# Editing a minibinder against an archaeal thioredoxin

The starting design was an 86-residue helical minibinder that lay against an archaeal thioredoxin mainly through its first and fourth helices. All structures were predicted, and every statement about binding rests on computation rather than measurement.

Target: MLHLNSSNFYEVLNKYPLVVVDFWAEWCMPCRALEPILESIFKKYAGKAIFAKLNVDDEPEIASRGGITNIPTIIVYGNGKEVERFVGFSPFTIYGLEEALRRLSRW

Starting binder: NEEEEEEEEFANFALDMVSLGRQAAKEGKFEDPEIEKQFEEVADKVEEKAKKKGKKKEYIEFLQEFFKSKEFVKILEELLKIMENN

A model of the two together, with the target as the first chain:
């Protein structure tokens, strides 16, 4: 997965039509548990969506502008704009992400 | 407080997964019998450990280890497929 920071965050969102961003931190054990699941989903959508990560401790201003108040949070961006947001570590948020990708990757 | 929120999040995930999988097993919706067996073993442990007062640390450690495992990913993928077909 691609690592985002202040130098590439907006560039990546504007360059690719479908971008999934995982907002995480080192201290967040649920975020760490989510990672292998996201890797599995990423492989299914390789070539259709960009999967990326943003560490909220390294990029607090981007996290704040995105309204990130809990982690993990996954935001799906379509053409540079947020179109879906999934907060927390649950089977339902993971299902929601996959459903959104199925819908958004068919254009 | 953050540690307690994360522990609660793990526990809630485990209970949600157990609930989804128990219903799926009752309805005969598991496609892979080996994954169903693995799920049932994990679900039994979750239910047992969640009941024991004074053993919260042991329960959380079990969940942390399980959520790092390939077993977790395989079980979750099967359950997500079952949810999709509902």
């Amino acid at each position: 997965m691609l690592h985002l920071n202040s130098s590439n965050f907006y560039e990546v969102l504007n360059k690719y039509p479908l971008v999934v961003v995982d907002f995480w931190a080192e201290w967040c054990m649920p975020c760490r548990a989510l990672e292998p699941i996201l890797e599995s989903i990423f492989k299914k959508y390789a070539g259709k969506a960009i999967f990326a990560k943003l560490n909220v401790d390294d990029e607090p201003e981007i996290a704040s502008r995105g309204g990130i108040t809990n982690i993990p949070t996954i935001i799906v961006y379509g053409n540079g704009k947020e179109v879906e947001r999934f907060v927390g570590f649950s089977p339902f948020t993971i299902y929601g992400l996959e459903e959104a990708l199925r819908r958004l990757s068919r254009w | 407080n953050e540690e307690e929120e994360e522990e609660e999040e793990f526990a809630n995930f485990a209970l949600d997964m157990v609930s989804l999988g128990r219903q799926a097993a009752k309805e005969g919706k598991f496609e892979d019998p080996e994954i169903e067996k693995q799920f049932e073993e994990v679900a039994d442990k979750v239910e047992e450990k969640a009941k024991k007062k004074g053993k919260k640390k042991e329960y959380i450690e079990f969940l942390q280890e399980f959520f790092k495992s390939k077993e977790f990913v395989k079980i979750l993928e099967e359950l997500l497929k079952i949810m999709e077909n509902n």

From the binder's first helix, Phe10 rested on the target's Met29, Pro30, Ala33 and Phe89, and Phe13 on a neighbouring hydrophobic patch. The fourth helix ran from the target's Pro36 and Ile37 to Tyr95 and Arg102. Each design was made from, and compared with, the best so far, called the baseline.

## Glu84 to Arg

The first design put arginine in place of Glu84, a fourth-helix residue salt-bridged to the target's Arg102. This variant was predicted to gain affinity and became the baseline. Arg84 still touched the target's Arg102 and now paired with its Glu98, which may have outweighed the like charge of its nearby Lys44.

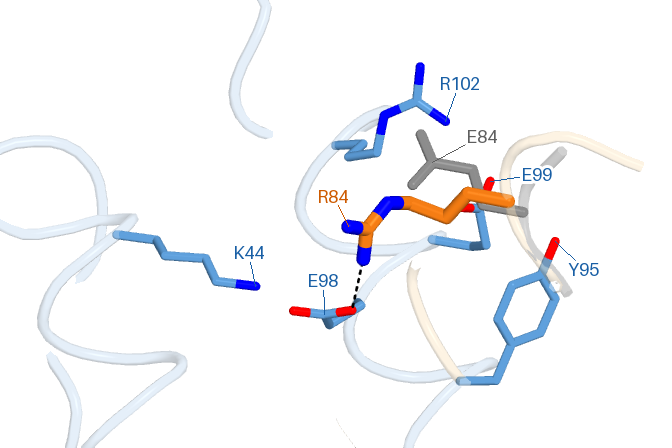
Arginine in place of Glu84 near the target's Lys44, Glu98 and Arg102, with the old side chain gray, the new one orange and target residues blue. Dashes in these pictures mark polar contacts in a single prediction; a bond that most other predictions lack is treated as absent in the text.

## Asp16 to Phe, Gln64 to Met

Phenylalanine went in place of Asp16, which lay against the target's Pro91 and Phe92, and methionine in place of Gln64, which touched its Met29. Should the binder carry both, its affinity would be expected to fall sharply. No reliable pose emerged, leaving it unclear why added hydrophobicity did not suit these nonpolar neighbours.

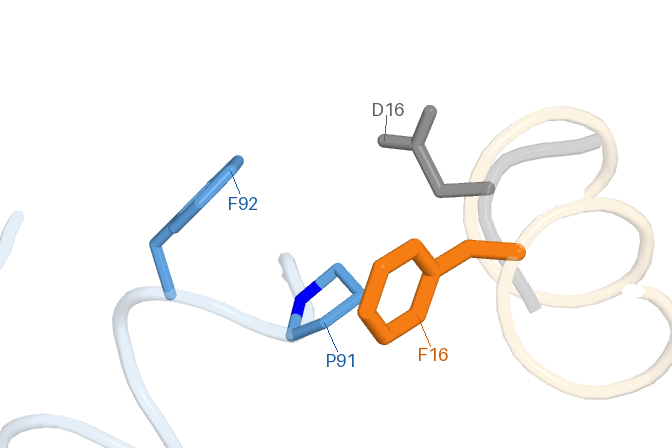
Phenylalanine in place of Asp16, by the target's Pro91 and Phe92.

## Phe10 to Met, Asp16 to Leu, Phe72 to Val

This design had methionine in place of Phe10, leucine in place of Asp16 and valine in place of Phe72. The old residues touched, respectively, the target's Met29 patch, its Pro91 and Phe92, and its Ile37 and Phe89. With these edits, modelled binding was badly compromised, and the binder could not be placed with confidence. Removing Asp16 was shared with the previous design, making it a suspect, though an unproven one.

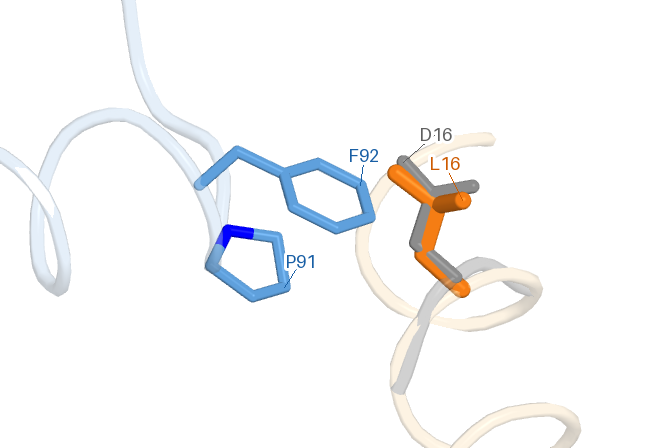
Leucine in place of Asp16, laid onto the earlier design's pose by the target's Pro91 and Phe92.

## Glu3 to Gln, Glu9 to Gln, Val73 to Leu

Glutamine went in place of both Glu3 and Glu9, and leucine in place of Val73. Glu3 had no steady contact, Glu9 touched the target's Pro30 and hydrogen-bonded to its Phe89 backbone, and Val73 met its Pro36 and Ile37. The variant gained predicted affinity, and all three edits were carried forward.

Gln9 added a hydrogen bond to the target's Ile71 backbone, plausibly because an amide can donate as well as accept. Leu73 only grazed the target, while the binder's Glu77 traded a hydrogen bond with the target's Ser40 for a salt bridge with its Lys44. No single edit could be credited.

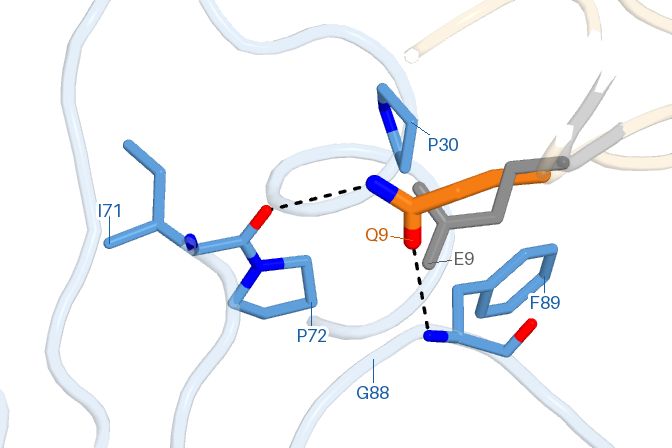
Glutamine in place of Glu9, among the target's Pro30, Ile71 and Phe89.

## Phe10 to Trp, Phe67 to Tyr

Next came tryptophan in place of Phe10 and tyrosine in place of third-helix Phe67, whose rings both touched the target's Phe89. A binder carrying the pair would be expected to lose much of its affinity. Both new rings kept the old partners, and the binder's Glu6 lost the target's Cys28, which hardly explained so large a drop. Extra bulk or polarity may have fitted poorly.

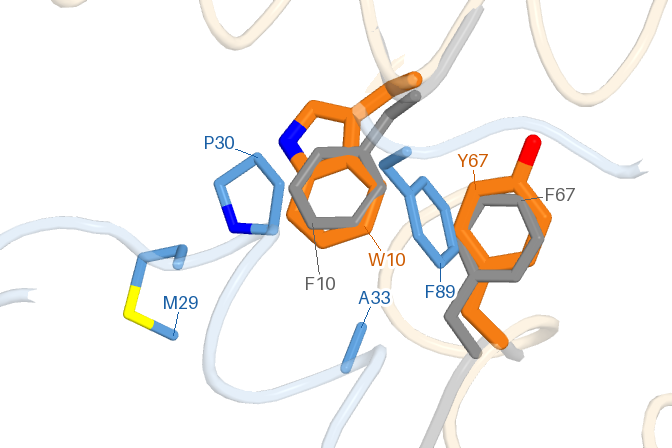
Tryptophan in place of Phe10 and tyrosine in place of Phe67, with the target's Met29, Pro30, Ala33 and Phe89.

## Leu80 to Pro

Proline went in place of Leu80, which sat against the target's Ile94 and Tyr95. If this edit were made, the prediction was that binding would be severely compromised. Pro80 touched the target's Glu98 instead, and the binder's Asp16-side neighbour Leu20 lost the target's Pro91, while the salt bridge to its Lys44 also went. Lost hydrophobic reach was a likely cause, perhaps compounded by proline's tendency to disrupt helices.

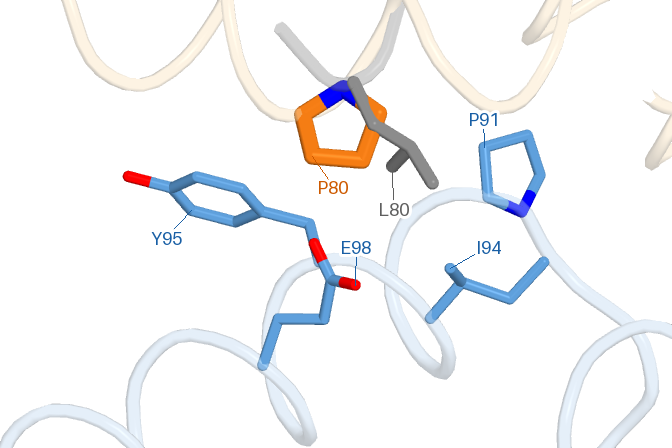
Proline in place of Leu80, near the target's Ile94, Tyr95 and Glu98.

## Glu6 to Asp, Phe13 to Tyr, Met83 to Leu

This design had aspartate in place of Glu6, tyrosine in place of Phe13 and leucine in place of Met83. Glu6 had touched the target's Cys28 and Pro30, Phe13 its Phe89, Ser90, Pro91 and Ile94, and Met83 its Phe92 and Tyr95. The variant lost affinity heavily in the prediction and had no trustworthy pose. Burying a tyrosine hydroxyl could have been costly, but that edit was not isolated.

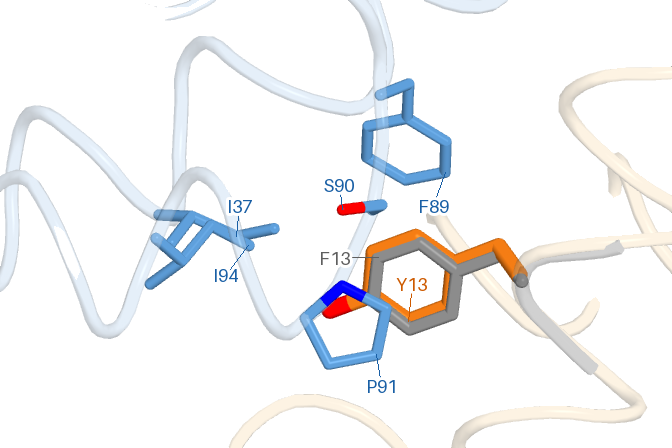
Tyrosine in place of Phe13, by the target's Phe89, Pro91 and Ile94.

## Gln9 to Leu, Leu80 to Glu

Leucine went in place of Gln9, which hydrogen-bonded to the target's backbone, and glutamate in place of Leu80, the partner of the target's Ile94 and Tyr95. With both, computed affinity fell steeply and the pose became uncertain. A carboxylate on a hydrophobic patch near the target's Glu98 was a plausible liability, though Leu9 may have contributed.

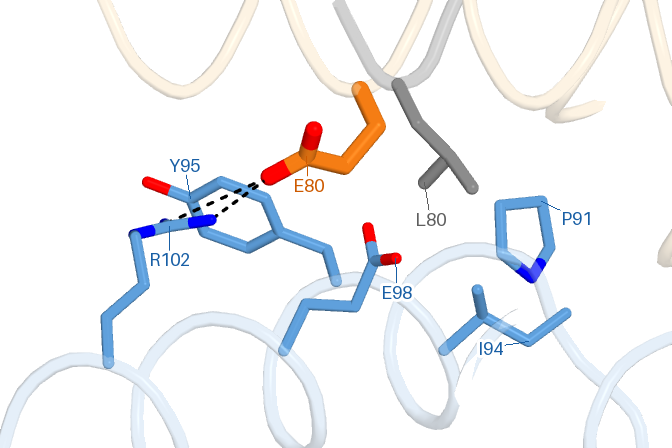
Glutamate in place of Leu80, near the target's Ile94, Tyr95 and Glu98.

## Gln9 to Leu, Phe67 to Asn, Glu77 to Trp

Leucine in place of Gln9 returned, with asparagine in place of Phe67 and tryptophan in place of Glu77. The latter two positions had supplied packing on the target's Phe89 and the salt bridge to its Lys44. Binding would probably be greatly compromised, the model suggested, and it found no convincing pose. Hydrogen bonding, ring packing and charge pairing had all been altered, so the cause stayed open.

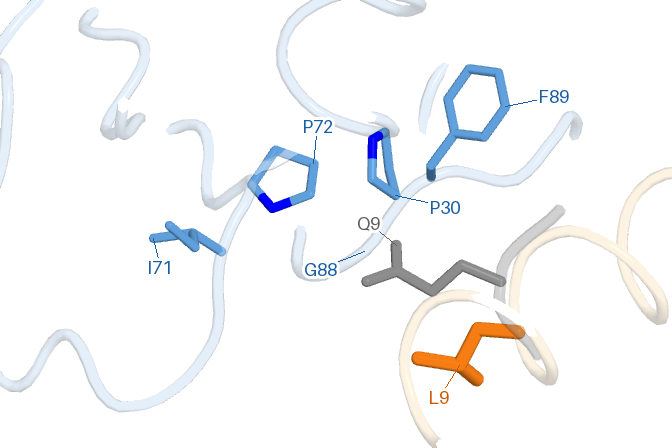
Leucine in place of Gln9, laid onto the earlier design's pose by the target's Pro30, Ile71 and Phe89.

## Phe10 to Met, Glu77 to Asp

Methionine went in place of Phe10, on the target's Met29, Pro30, Ala33 and Phe89, and aspartate in place of Glu77, opposite its Lys44. This variant was predicted to gain affinity and became the baseline.

Both new residues kept the old partners. The binder's Glu6 gained contact with the target's Trp27 and a hydrogen bond to its Met29 backbone, and the binder's Ile60 reached Met29 too, although Arg84 lost its salt bridge. Flexible methionine may have let the helix settle closer, but Asp77 could equally have helped. The earlier drop with Met10 therefore probably came from its companion edits.

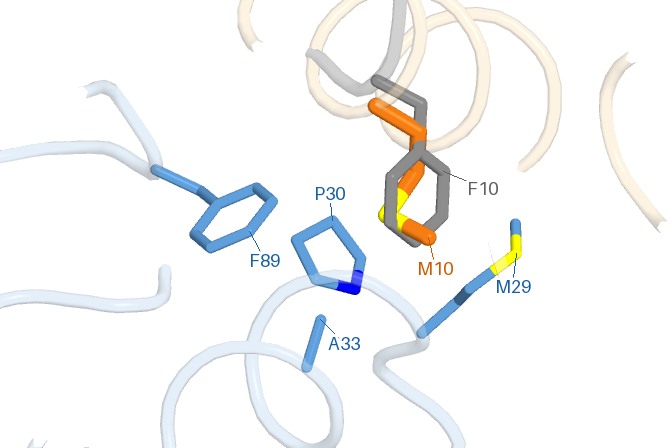
Methionine in place of Phe10, against the target's Met29, Pro30, Ala33 and Phe89.

## Glu6 to Asp

Aspartate went alone in place of Glu6, which touched the target's Trp27, Cys28 and Pro30 and bonded to its Met29 backbone. Should the binder carry this edit, its predicted affinity would hold about steady, and the baseline was retained. Asp6 lost the target's Trp27 and Cys28 but kept the hydrogen bond, suggesting that the carboxylate mattered more than its reach.

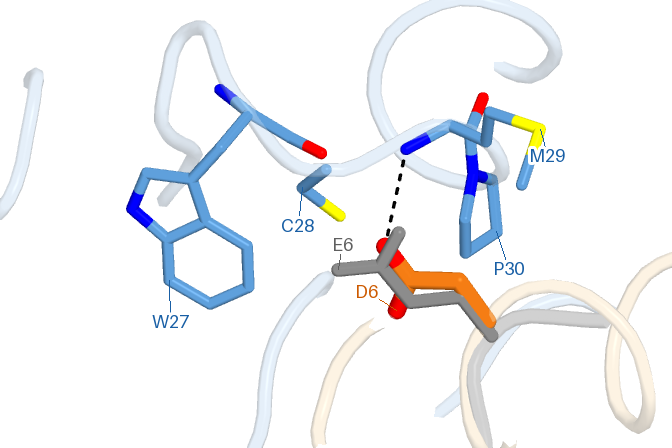
Aspartate in place of Glu6, by the target's Trp27, Cys28, Met29 and Pro30.

## Phe13 to Leu

This design had leucine in place of Phe13, whose ring spanned the target's Phe89, Ser90, Pro91 and Ile94. Modelled binding was severely compromised, with no dependable pose. Since leucine is also hydrophobic, the site probably needed the ring's size and flat shape.

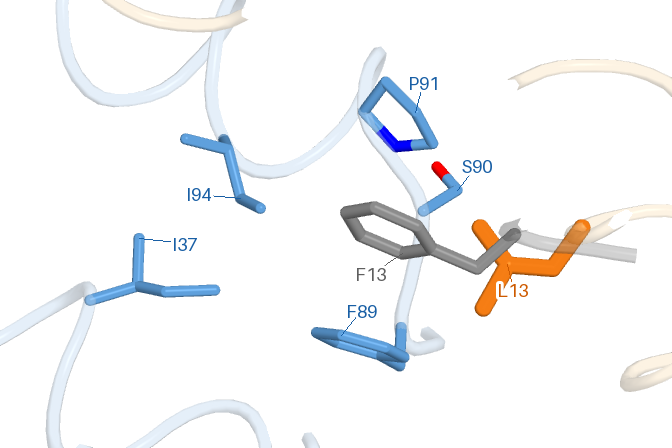
Leucine in place of Phe13, by the target's Phe89, Ser90, Pro91 and Ile94.

## Glu7 to Arg, Leu80 to Ala

Arginine went in place of Glu7, which only brushed the target's Met29, and alanine in place of Leu80, on its Ile94 and Tyr95. The variant was predicted to lose much of its affinity and could not be docked reliably. Alanine suits helices, so lost packing at position 80 seemed likelier than a distorted backbone, though Arg7 could not be excluded.

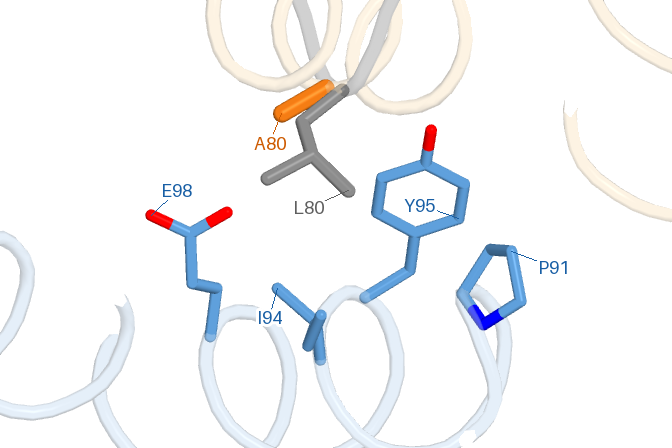
Alanine in place of Leu80, near the target's Ile94 and Tyr95.

## Leu76 to Ala

Alanine went in place of Leu76, which rested on the target's Ile37. With this edit, the binder's affinity was expected to fall sharply. Ala76 scarcely reached Ile37, and the binder's Met10 lost the target's Pro30, Ala33 and Phe89. The leucine apparently helped seat the wider interface.

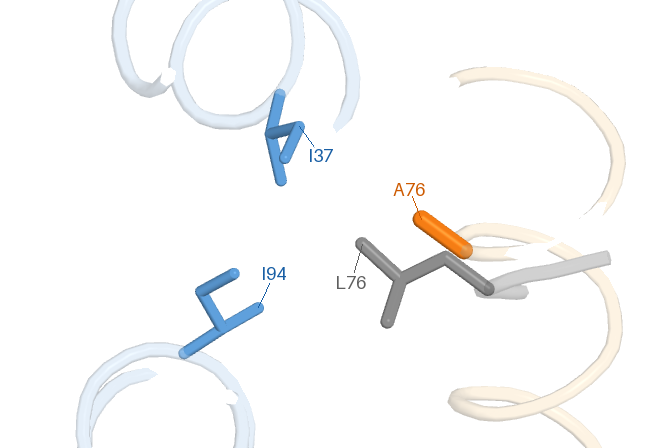
Alanine in place of Leu76, near the target's Ile37 and Ile94.

## Gln9 to Met

Methionine went in place of Gln9, which bonded to the backbone of the target's Ile71 and Phe89. If this edit were made, predicted binding would be essentially untouched, so the baseline stood. Met9 lay against the target's Pro30, Gly88 and Phe89, and this packing may have compensated for the missing hydrogen bonds.

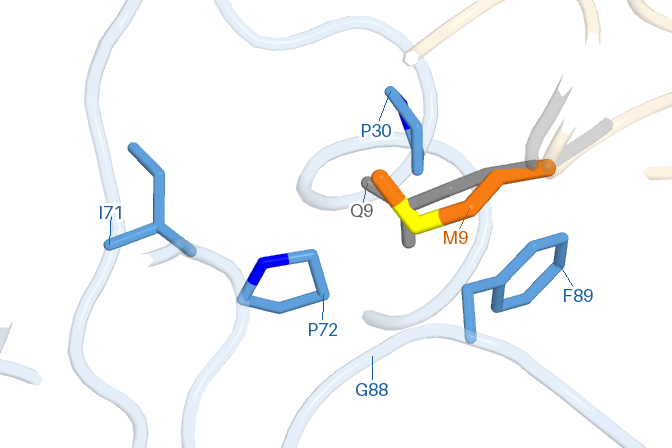
Methionine in place of Gln9, among the target's Pro30, Gly88 and Phe89.

## Phe67 to Ile, Met83 to Arg

Isoleucine went in place of Phe67, on the target's Ala33 and Phe89, and arginine in place of Met83, on its Phe92 and Tyr95. This variant showed a large predicted loss of affinity. Ile67 no longer reached the target's Ala33, nor Arg83 its Phe92, so thinner hydrophobic packing at either site may have been responsible.

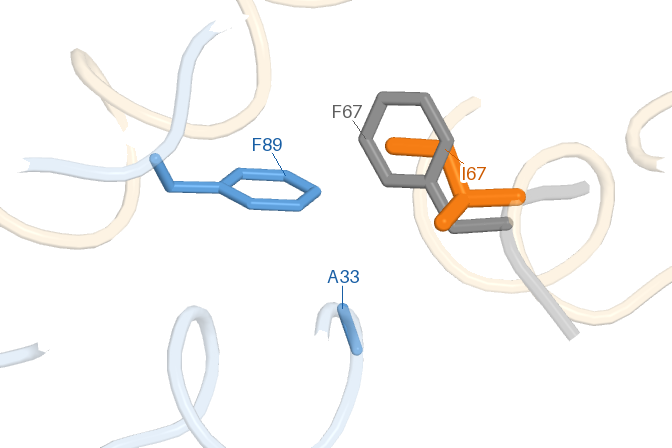
Isoleucine in place of Phe67, by the target's Ala33 and Phe89.

## The resulting binder

The best design overall was the one that added Met10 and Asp77 to Gln3, Gln9, Leu73 and Arg84. It was predicted to bind far better than the start, with a confidently modelled interface.

Final binder: NEQEEEEEQMANFALDMVSLGRQAAKEGKFEDPEIEKQFEEVADKVEEKAKKKGKKKEYIEFLQEFFKSKEFLKILDELLKIMRNN

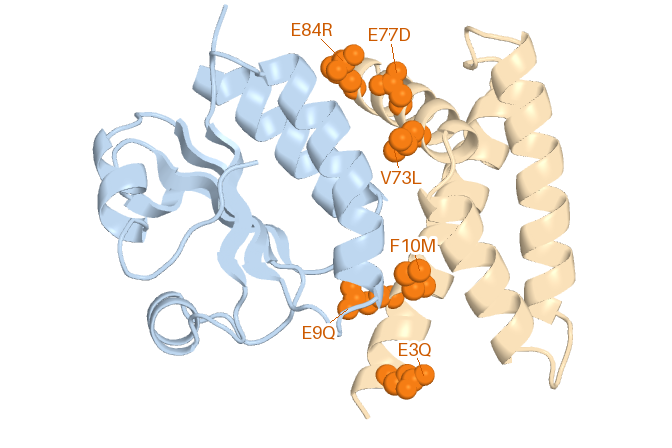
The final complex, with the target pale blue, the binder pale orange and side chains that differ from the start as orange spheres.

## What this target wants

The predictions favor a hydrophobic core, with the binder's Phe13 over the target's Phe89 to Ile94 stretch, Leu76 on its Ile37, and Leu80 on its Ile94 and Tyr95. Single edits supported each of these. On evidence from combined edits, they also favor methionine at binder position 10 and keeping Asp16, Phe67 and Met83.

At the rim, they favor an acid at binder position 77 facing the target's Lys44, and arginine over glutamate at 84. Position 6 accepted either acid, and position 9 glutamine or methionine. They argue against shrinking the core side chains or putting proline in the fourth helix and, less firmly, against enlarging the core rings or adding polar groups to the hydrophobic patches.